Interviewer: Which surface of the target does the binder cover?

Designer: The target is a bacterial Asp23/Gls24 family envelope stress response protein, and the modelled site spans a helical face, a neighbouring strand and adjoining loops. All structures and outcomes here are computed predictions, not measurements.

Interviewer: The target sequence is MTENSRPPGKTTIAPEVLVSVARLTALGVPGVNRLATIPSEVERFFSRGMSEGIKITVENDHVYIDLYVILNRDVKVREVCRAIQQQVARAVSELVGMEVGRVNVHVEDVETGVTAN

The 79-residue minibinder starts as DNNAKLEFESNSSFLRIILALLKNFREKADSEEMKRSFESLIEEAEELLKKRASDDEVKKFPEKIKEFFKKFGLIHEDQ

The two are predicted to dock like this:
Amino acid sequence: MTENSRPPGKTTIAPEVLVSVARLTALGVPGVNRLATIPSEVERFFSRGMSEGIKITVENDHVYIDLYVILNRDVKVREVCRAIQQQVARAVSELVGMEVGRVNVHVEDVETGVTAN
Amino acid sequence: DNNAKLEFESNSSFLRIILALLKNFREKADSEEMKRSFESLIEEAEELLKKRASDDEVKKFPEKIKEFFKKFGLIHEDQ
């Protein structure tokens, strides 16, 4: 059986679109300061579609997203993470039309509040 | 009452996220047509946010954005 990169009836997308949707959606959630730098060990195993703080894998017609974030201080971490998961899954499903298998949020740090943004 | 307030806040948050996305794609636009299309969508998103648009209006907006992604080759759907 030859490998087909694009089976019939399947949505395909430029990797940079998925990364942009995920990144900007996460950054738009109140309480998120910025995306963190992915550790060097993790970065070596990711595709070229990887962006700072985002890992995206597409498997069995589902999108799996890992986000590495830095949150603002004095936020309800659990609520912010849930909002990230919900909004990213919603944005990918509604704006891209792909099914989301999982969105994982990794809180790498909490900002001290020195930066105004 | 509280449920309606929470739903409004969720839609507003979603629209603000969409607005950030549209501004990003406008900045990355390679053609004047693409740039103007995203500018039009930005104006529409701002109007929806300002007027506190209904759930129905907010829910229809993502489909319009997806159509522009398809038009400009950012996503492909095989029929």

Does the F14I variant, in binder helix 1, bind more tightly than this parent sequence?

Designer: The parent has no reliable pose, so Phe14's partners are unknown. No, predicted binding is less tight. The variant is also unplaced, but losing the aromatic ring may matter. A replacement is carried forward only if it improves on the parent sequence.

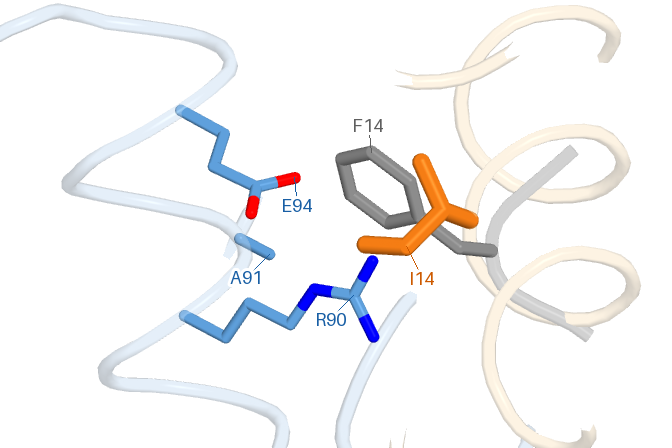
F14I near target Arg90, Ala91 and Glu94, with the old binder overlaid on the new pose, the old side chain gray, the new one orange and target residues blue. Each close-up shows one of several predicted models, with close polar atoms joined by dashes; only those that persist from model to model count as bonds in the text.

Interviewer: Is P62A, in binder helix 3, bad news for binding?

Designer: Pro62 has no dependable contacts to lose. The prediction is neither good nor bad, so proline stays. The pose remains uncertain, though another small side chain seems acceptable here.

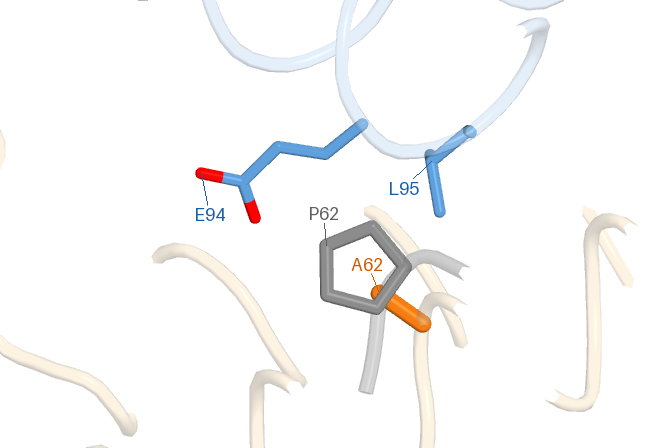
P62A beside target Glu94 and Leu95.

Interviewer: Does F69K, also in helix 3, weaken or strengthen the grip?

Designer: What Phe69 touches is unclear. The replacement weakens the predicted grip. No trustworthy pose emerges, but a charge may be unwelcome in place of a hydrophobic ring.

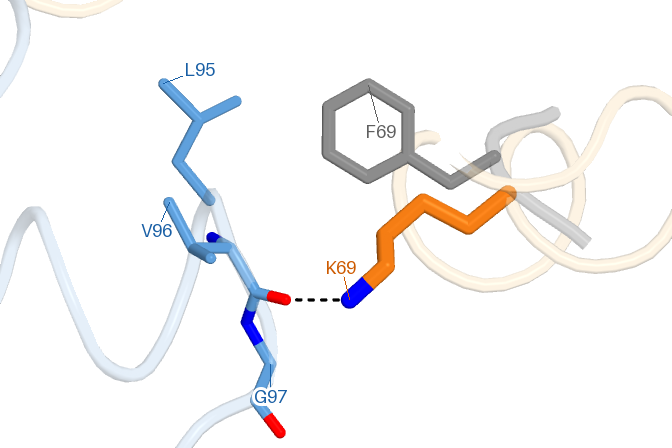
F69K near target Leu95, Val96 and Gly97, with the old binder overlaid on the new pose.

Interviewer: Does the F25G variant, in helix 1, bind more tightly?

Designer: Phe25's contacts are unresolved. No, it is modelled to bind less tightly, again without a settled pose. Glycine removes the side chain and loosens helices, and either could contribute.

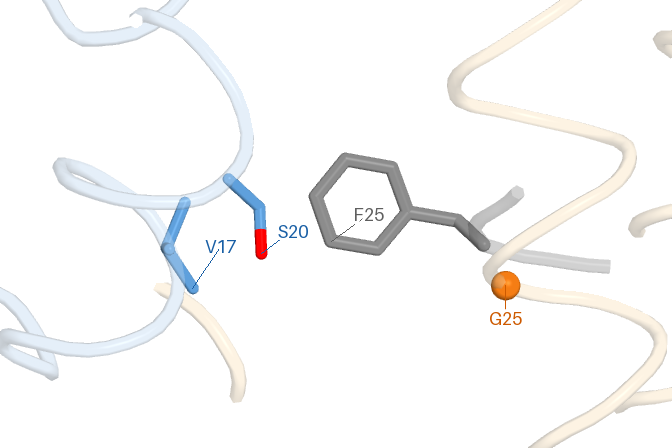
F25G beside target Val17 and Ser20.

Interviewer: Is K66L, in helix 3, bad news?

Designer: Lys66 cannot be placed reliably against the target. Yes, it is bad news for predicted binding. Leucine's partners are equally uncertain, but the position may prefer a long, positively charged side chain.

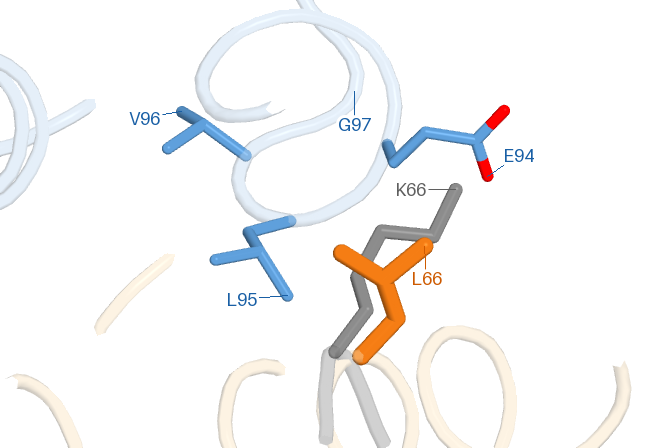
K66L with target Glu94, Leu95, Val96 and Gly97.

Interviewer: Does L21Y, in helix 1, loosen or tighten the hold?

Designer: The binder's Leu21 has no assignable partners yet. The computed hold loosens. With no credible pose, I can only suggest that a bulky ring with a polar tip fits poorly.

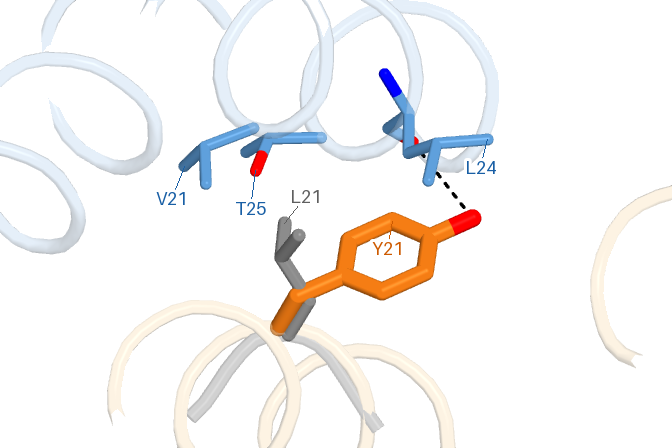
L21Y near target Val21, Leu24 and Thr25, with the old binder overlaid on the new pose.

Interviewer: Does F14Y bind more tightly than the parent sequence?

Designer: Phe14's neighbours remain undefined. No, it is predicted to bind about as tightly, so phenylalanine stays. Tyrosine's placement is doubtful too, but its tolerance, unlike isoleucine's, suggests a preference for aromatic rings.

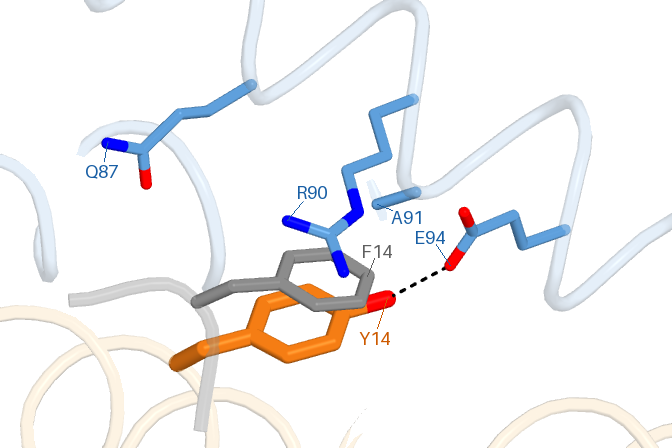
F14Y among target Gln87, Arg90, Ala91 and Glu94.

Interviewer: Is F69I together with L74I bad news?

Designer: Neither Phe69 nor Leu74, in a binder loop, has established contacts. The pair is neither good nor bad in the prediction, and is not kept. The pose is still unsettled. Both replacements preserve hydrophobic character, but their individual effects cannot be separated.

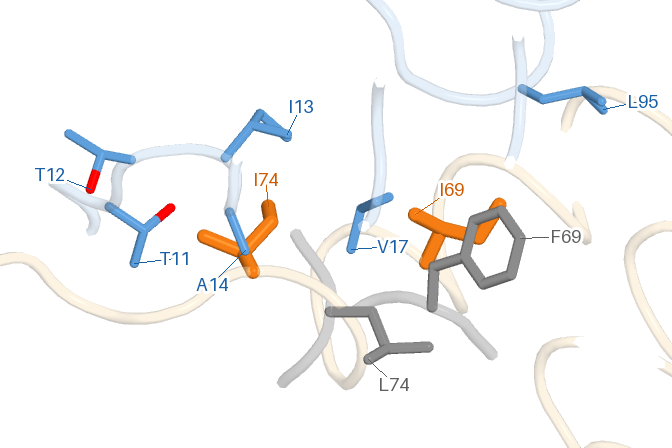
F69I and L74I near target Ile13, Ala14, Val17 and Leu95.

Interviewer: Does F69V alone weaken or strengthen the grip?

Designer: Again Phe69 has no known partners. Valine weakens the expected grip and leaves the docking uncertain. Given the lysine and isoleucine variants, this position may need a sizeable hydrophobic group, although isoleucine appears only in a pair.

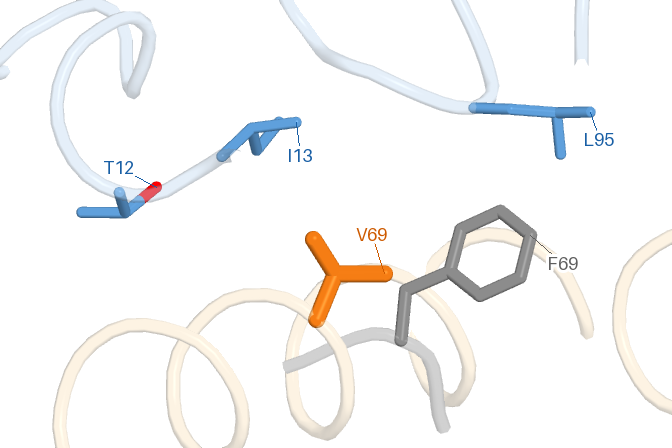
F69V with target Thr12, Ile13 and Leu95.

Interviewer: Does the K66V variant bind more tightly?

Designer: Lys66's contacts are still undetermined. No, modelled binding is less tight, with no firm pose. Like leucine, valine gives up reach and charge, which may be the shared cost.

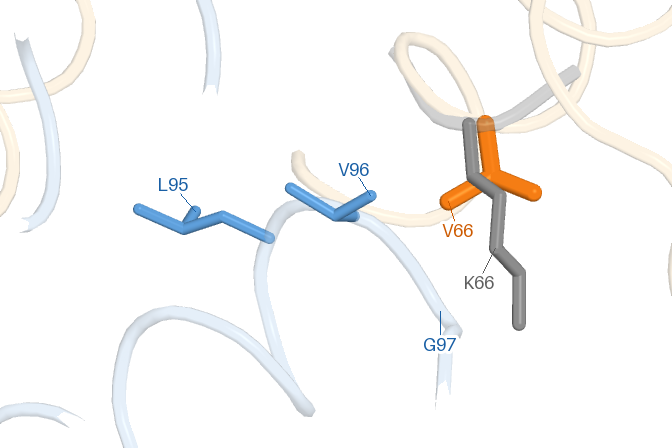
K66V near target Leu95, Val96 and Gly97, with the old binder overlaid on the new pose.

Interviewer: Is P62R bad for binding?

Designer: Pro62's surroundings are uncertain. Yes, predicted binding suffers. There are no reliable contacts to explain it, but since alanine is tolerated, arginine's bulk or charge may be responsible.

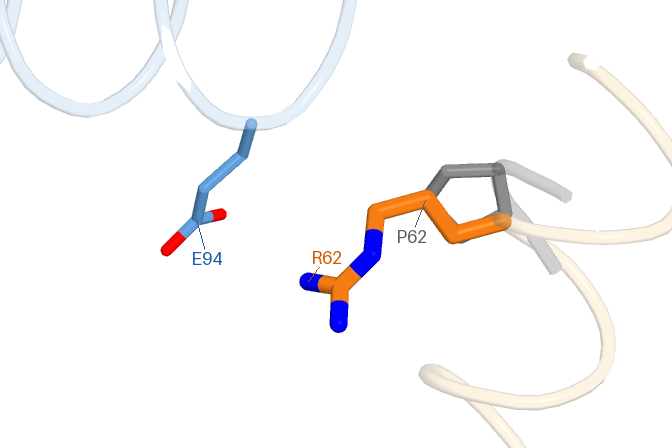
P62R near target Glu94, with the old binder overlaid on the new pose.

Interviewer: Which way does F14V move the grip?

Designer: Phe14 still lacks a defined site. The computed grip weakens, and valine finds no clear site either. Both branched aliphatic replacements fall short where tyrosine holds level, supporting the aromatic interpretation.

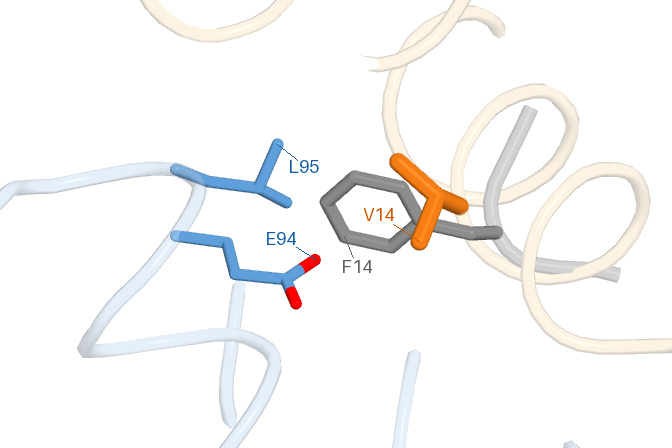
F14V near target Glu94 and Leu95, with the old binder overlaid on the new pose.

Interviewer: Does D78E, in the binder's tail, give tighter binding?

Designer: Asp78 has no identifiable partner. No, predicted binding is about as tight, and the pose stays ambiguous. Lengthening the acidic side chain seems to matter little. The parent sequence is still the starting design.

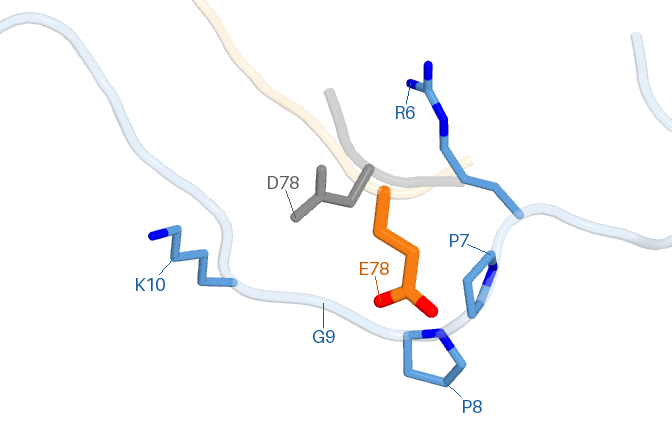
D78E beside the target stretch from Arg6 to Lys10.

Interviewer: Is K66R bad news?

Designer: Lys66 has no contacts I can trust. No, it is good news for predicted binding, and this becomes the parent sequence. A credible pose appears, with Arg66 hydrogen bonding to the backbone of target Glu94 and resting against Leu95, Val96 and Gly97. Arginine keeps the charge that leucine and valine remove, and its longer reach and guanidinium group probably serve that backbone better than lysine does.

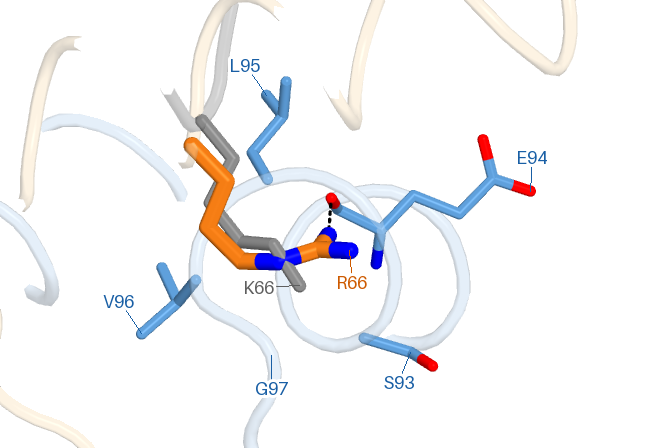
K66R beside the target stretch from Ser93 to Gly97.

Interviewer: Do L21I and E67Q together weaken or strengthen the grip?

Designer: The binder's Leu21 now lies against target Ser20, Val21 and Leu24, while Glu67, in helix 3, makes no lasting contact. The pair greatly strengthens the predicted grip, and both enter the parent sequence.

Ile21 meets target Val21 and Leu24, and Gln67 still has no steady partner. The pose shifts, bringing binder Ile17 against target Gly28 and Gln87. Binder Ile75 trades target Ile13 for Val17, and binder His76 loses its backbone hydrogen bond to target Thr12. Isoleucine's branching may seat helix 1 better on this hydrophobic patch, but neither replacement can be credited alone.

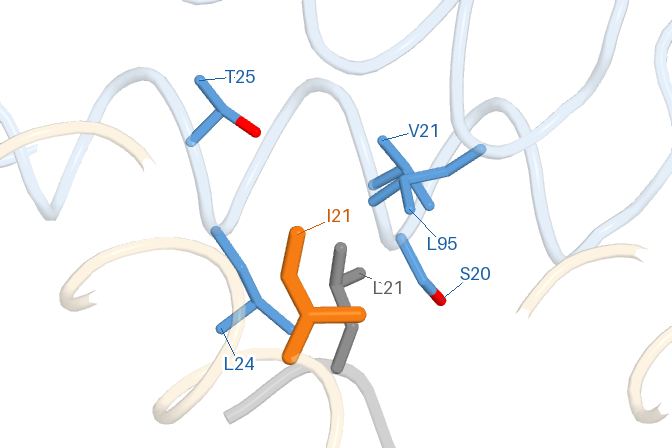
L21I among target Ser20, Val21, Leu24, Thr25 and Leu95.

Interviewer: Does I21H bind more tightly than this new parent sequence?

Designer: Ile21 sits against target Val21 and Leu24. No, it is predicted to bind far less tightly, so isoleucine stays. The binder no longer has a dependable pose. As with tyrosine, a polar ring probably suits this aliphatic patch poorly.

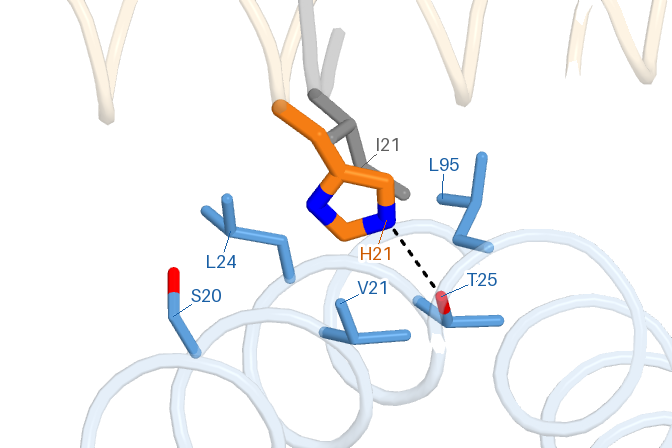
I21H among target Ser20, Val21, Leu24, Thr25 and Leu95.

Interviewer: Is D78N bad news?

Designer: Asp78 has no persistent target contact in this parent. It is neither good nor bad for computed binding, and aspartate stays. Asn78 grazes target Gly9 and Thr11, and binder His76 gains contact with Thr12. Neither this nor glutamate changes much, suggesting the side chain contributes little.

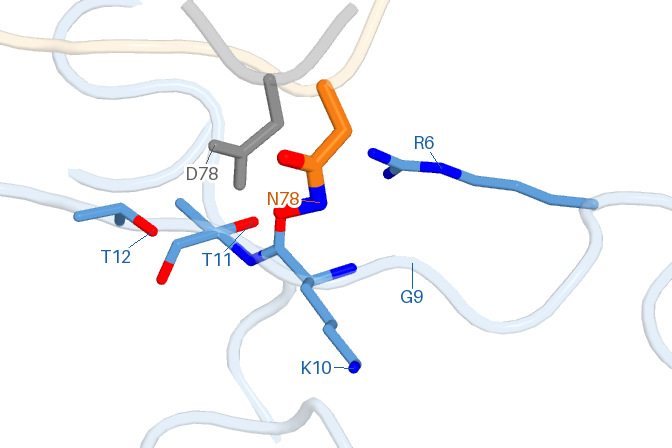
D78N near target Gly9, Lys10, Thr11 and Thr12.

Interviewer: Does I18P, in helix 1, weaken or strengthen the hold?

Designer: Ile18 only brushes target Leu95. The predicted hold weakens greatly, and the variant is dropped. Pro18 presses against Leu95, but the pose shifts. Binder Leu74 and His76 gain backbone hydrogen bonds to target Ala14 and Thr12 respectively, and binder Ile75 meets Ile13. Meanwhile binder Ile17 loses target Gly28, and binder Phe69 loses Leu95. Proline lacks the amide hydrogen a helix uses, so distortion of helix 1 probably outweighs the gains.

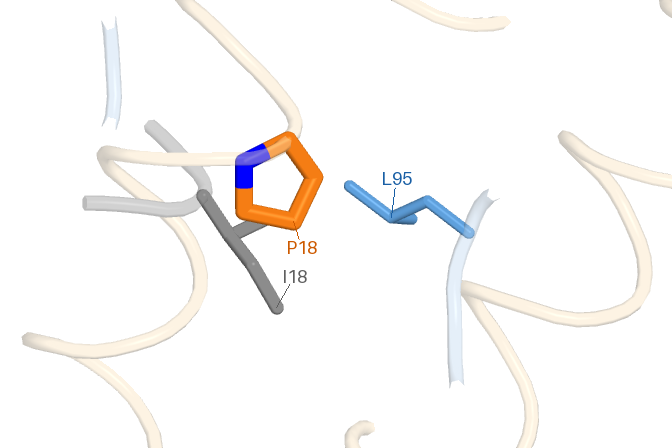
I18P beside target Leu95.

Interviewer: Does the S13V variant, also in helix 1, bind more tightly?

Designer: Ser13 makes only glancing contact with target Gln87. Yes, it is predicted to bind more tightly, and it becomes the parent sequence. Val13 rests on target Pro30, although binder Phe69 and Ile75 lose contact with target Val17. A nonpolar side chain against the proline ring plausibly extends the hydrophobic interface.

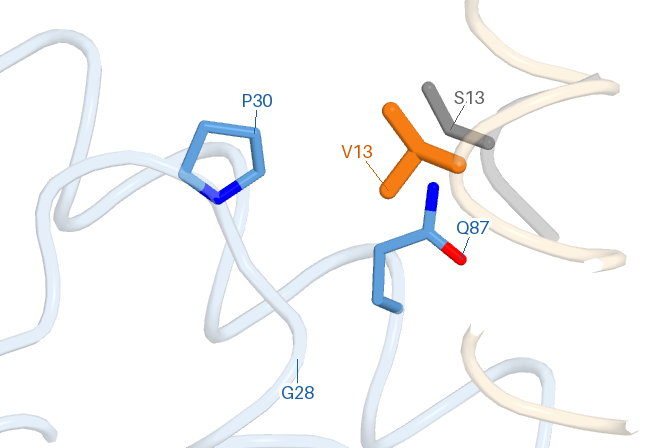
S13V near target Gly28, Pro30 and Gln87.

Interviewer: Which design is best overall?

Designer: The one carrying S13V, L21I, K66R and E67Q. Its predicted binding is far better than the starting design's, and its interface is modelled with confidence.

Its sequence is DNNAKLEFESNSVFLRIILAILKNFREKADSEEMKRSFESLIEEAEELLKKRASDDEVKKFPEKIRQFFKKFGLIHEDQ

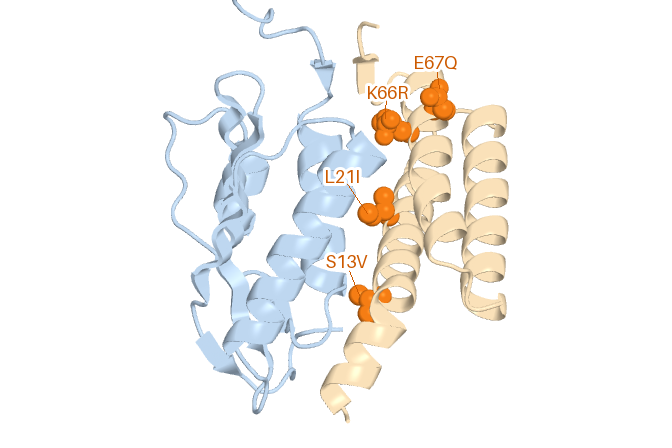
The whole final complex, with the target pale blue, the binder pale orange and side chains that differ from the start as orange spheres.

Interviewer: What does this target want from a binder?

Designer: The predictions favor a hydrophobic face on helix 1. Val13 covers target Pro30, an aromatic residue at binder position 14 lies on Arg90 and Ala91, and Ile17 meets target Thr25, Gly28 and Gln87. A branched aliphatic residue at binder position 21 fits target Val21, Leu24 and Leu95, while binder Phe25 covers Val17.

Target Leu95 is a hub, also contacted by binder Ile18, Ile65, Arg66 and Phe69. In helix 3, the models favor a small residue at 62, a large hydrophobic one at 69, and arginine at 66 to bond with the backbone of target Glu94. Beyond it, binder Leu74 meets target Val17, and Ile75 meets target Ile13 and Val96. Binder His76 and Asp78 pair through their backbones with target Thr12 and Lys10, which may explain the tolerance at 78.

The predictions disfavor proline at binder position 18, polar rings at 21, glycine at 25, isoleucine or valine at 14, arginine at 62, leucine or valine at 66, and lysine or valine at 69.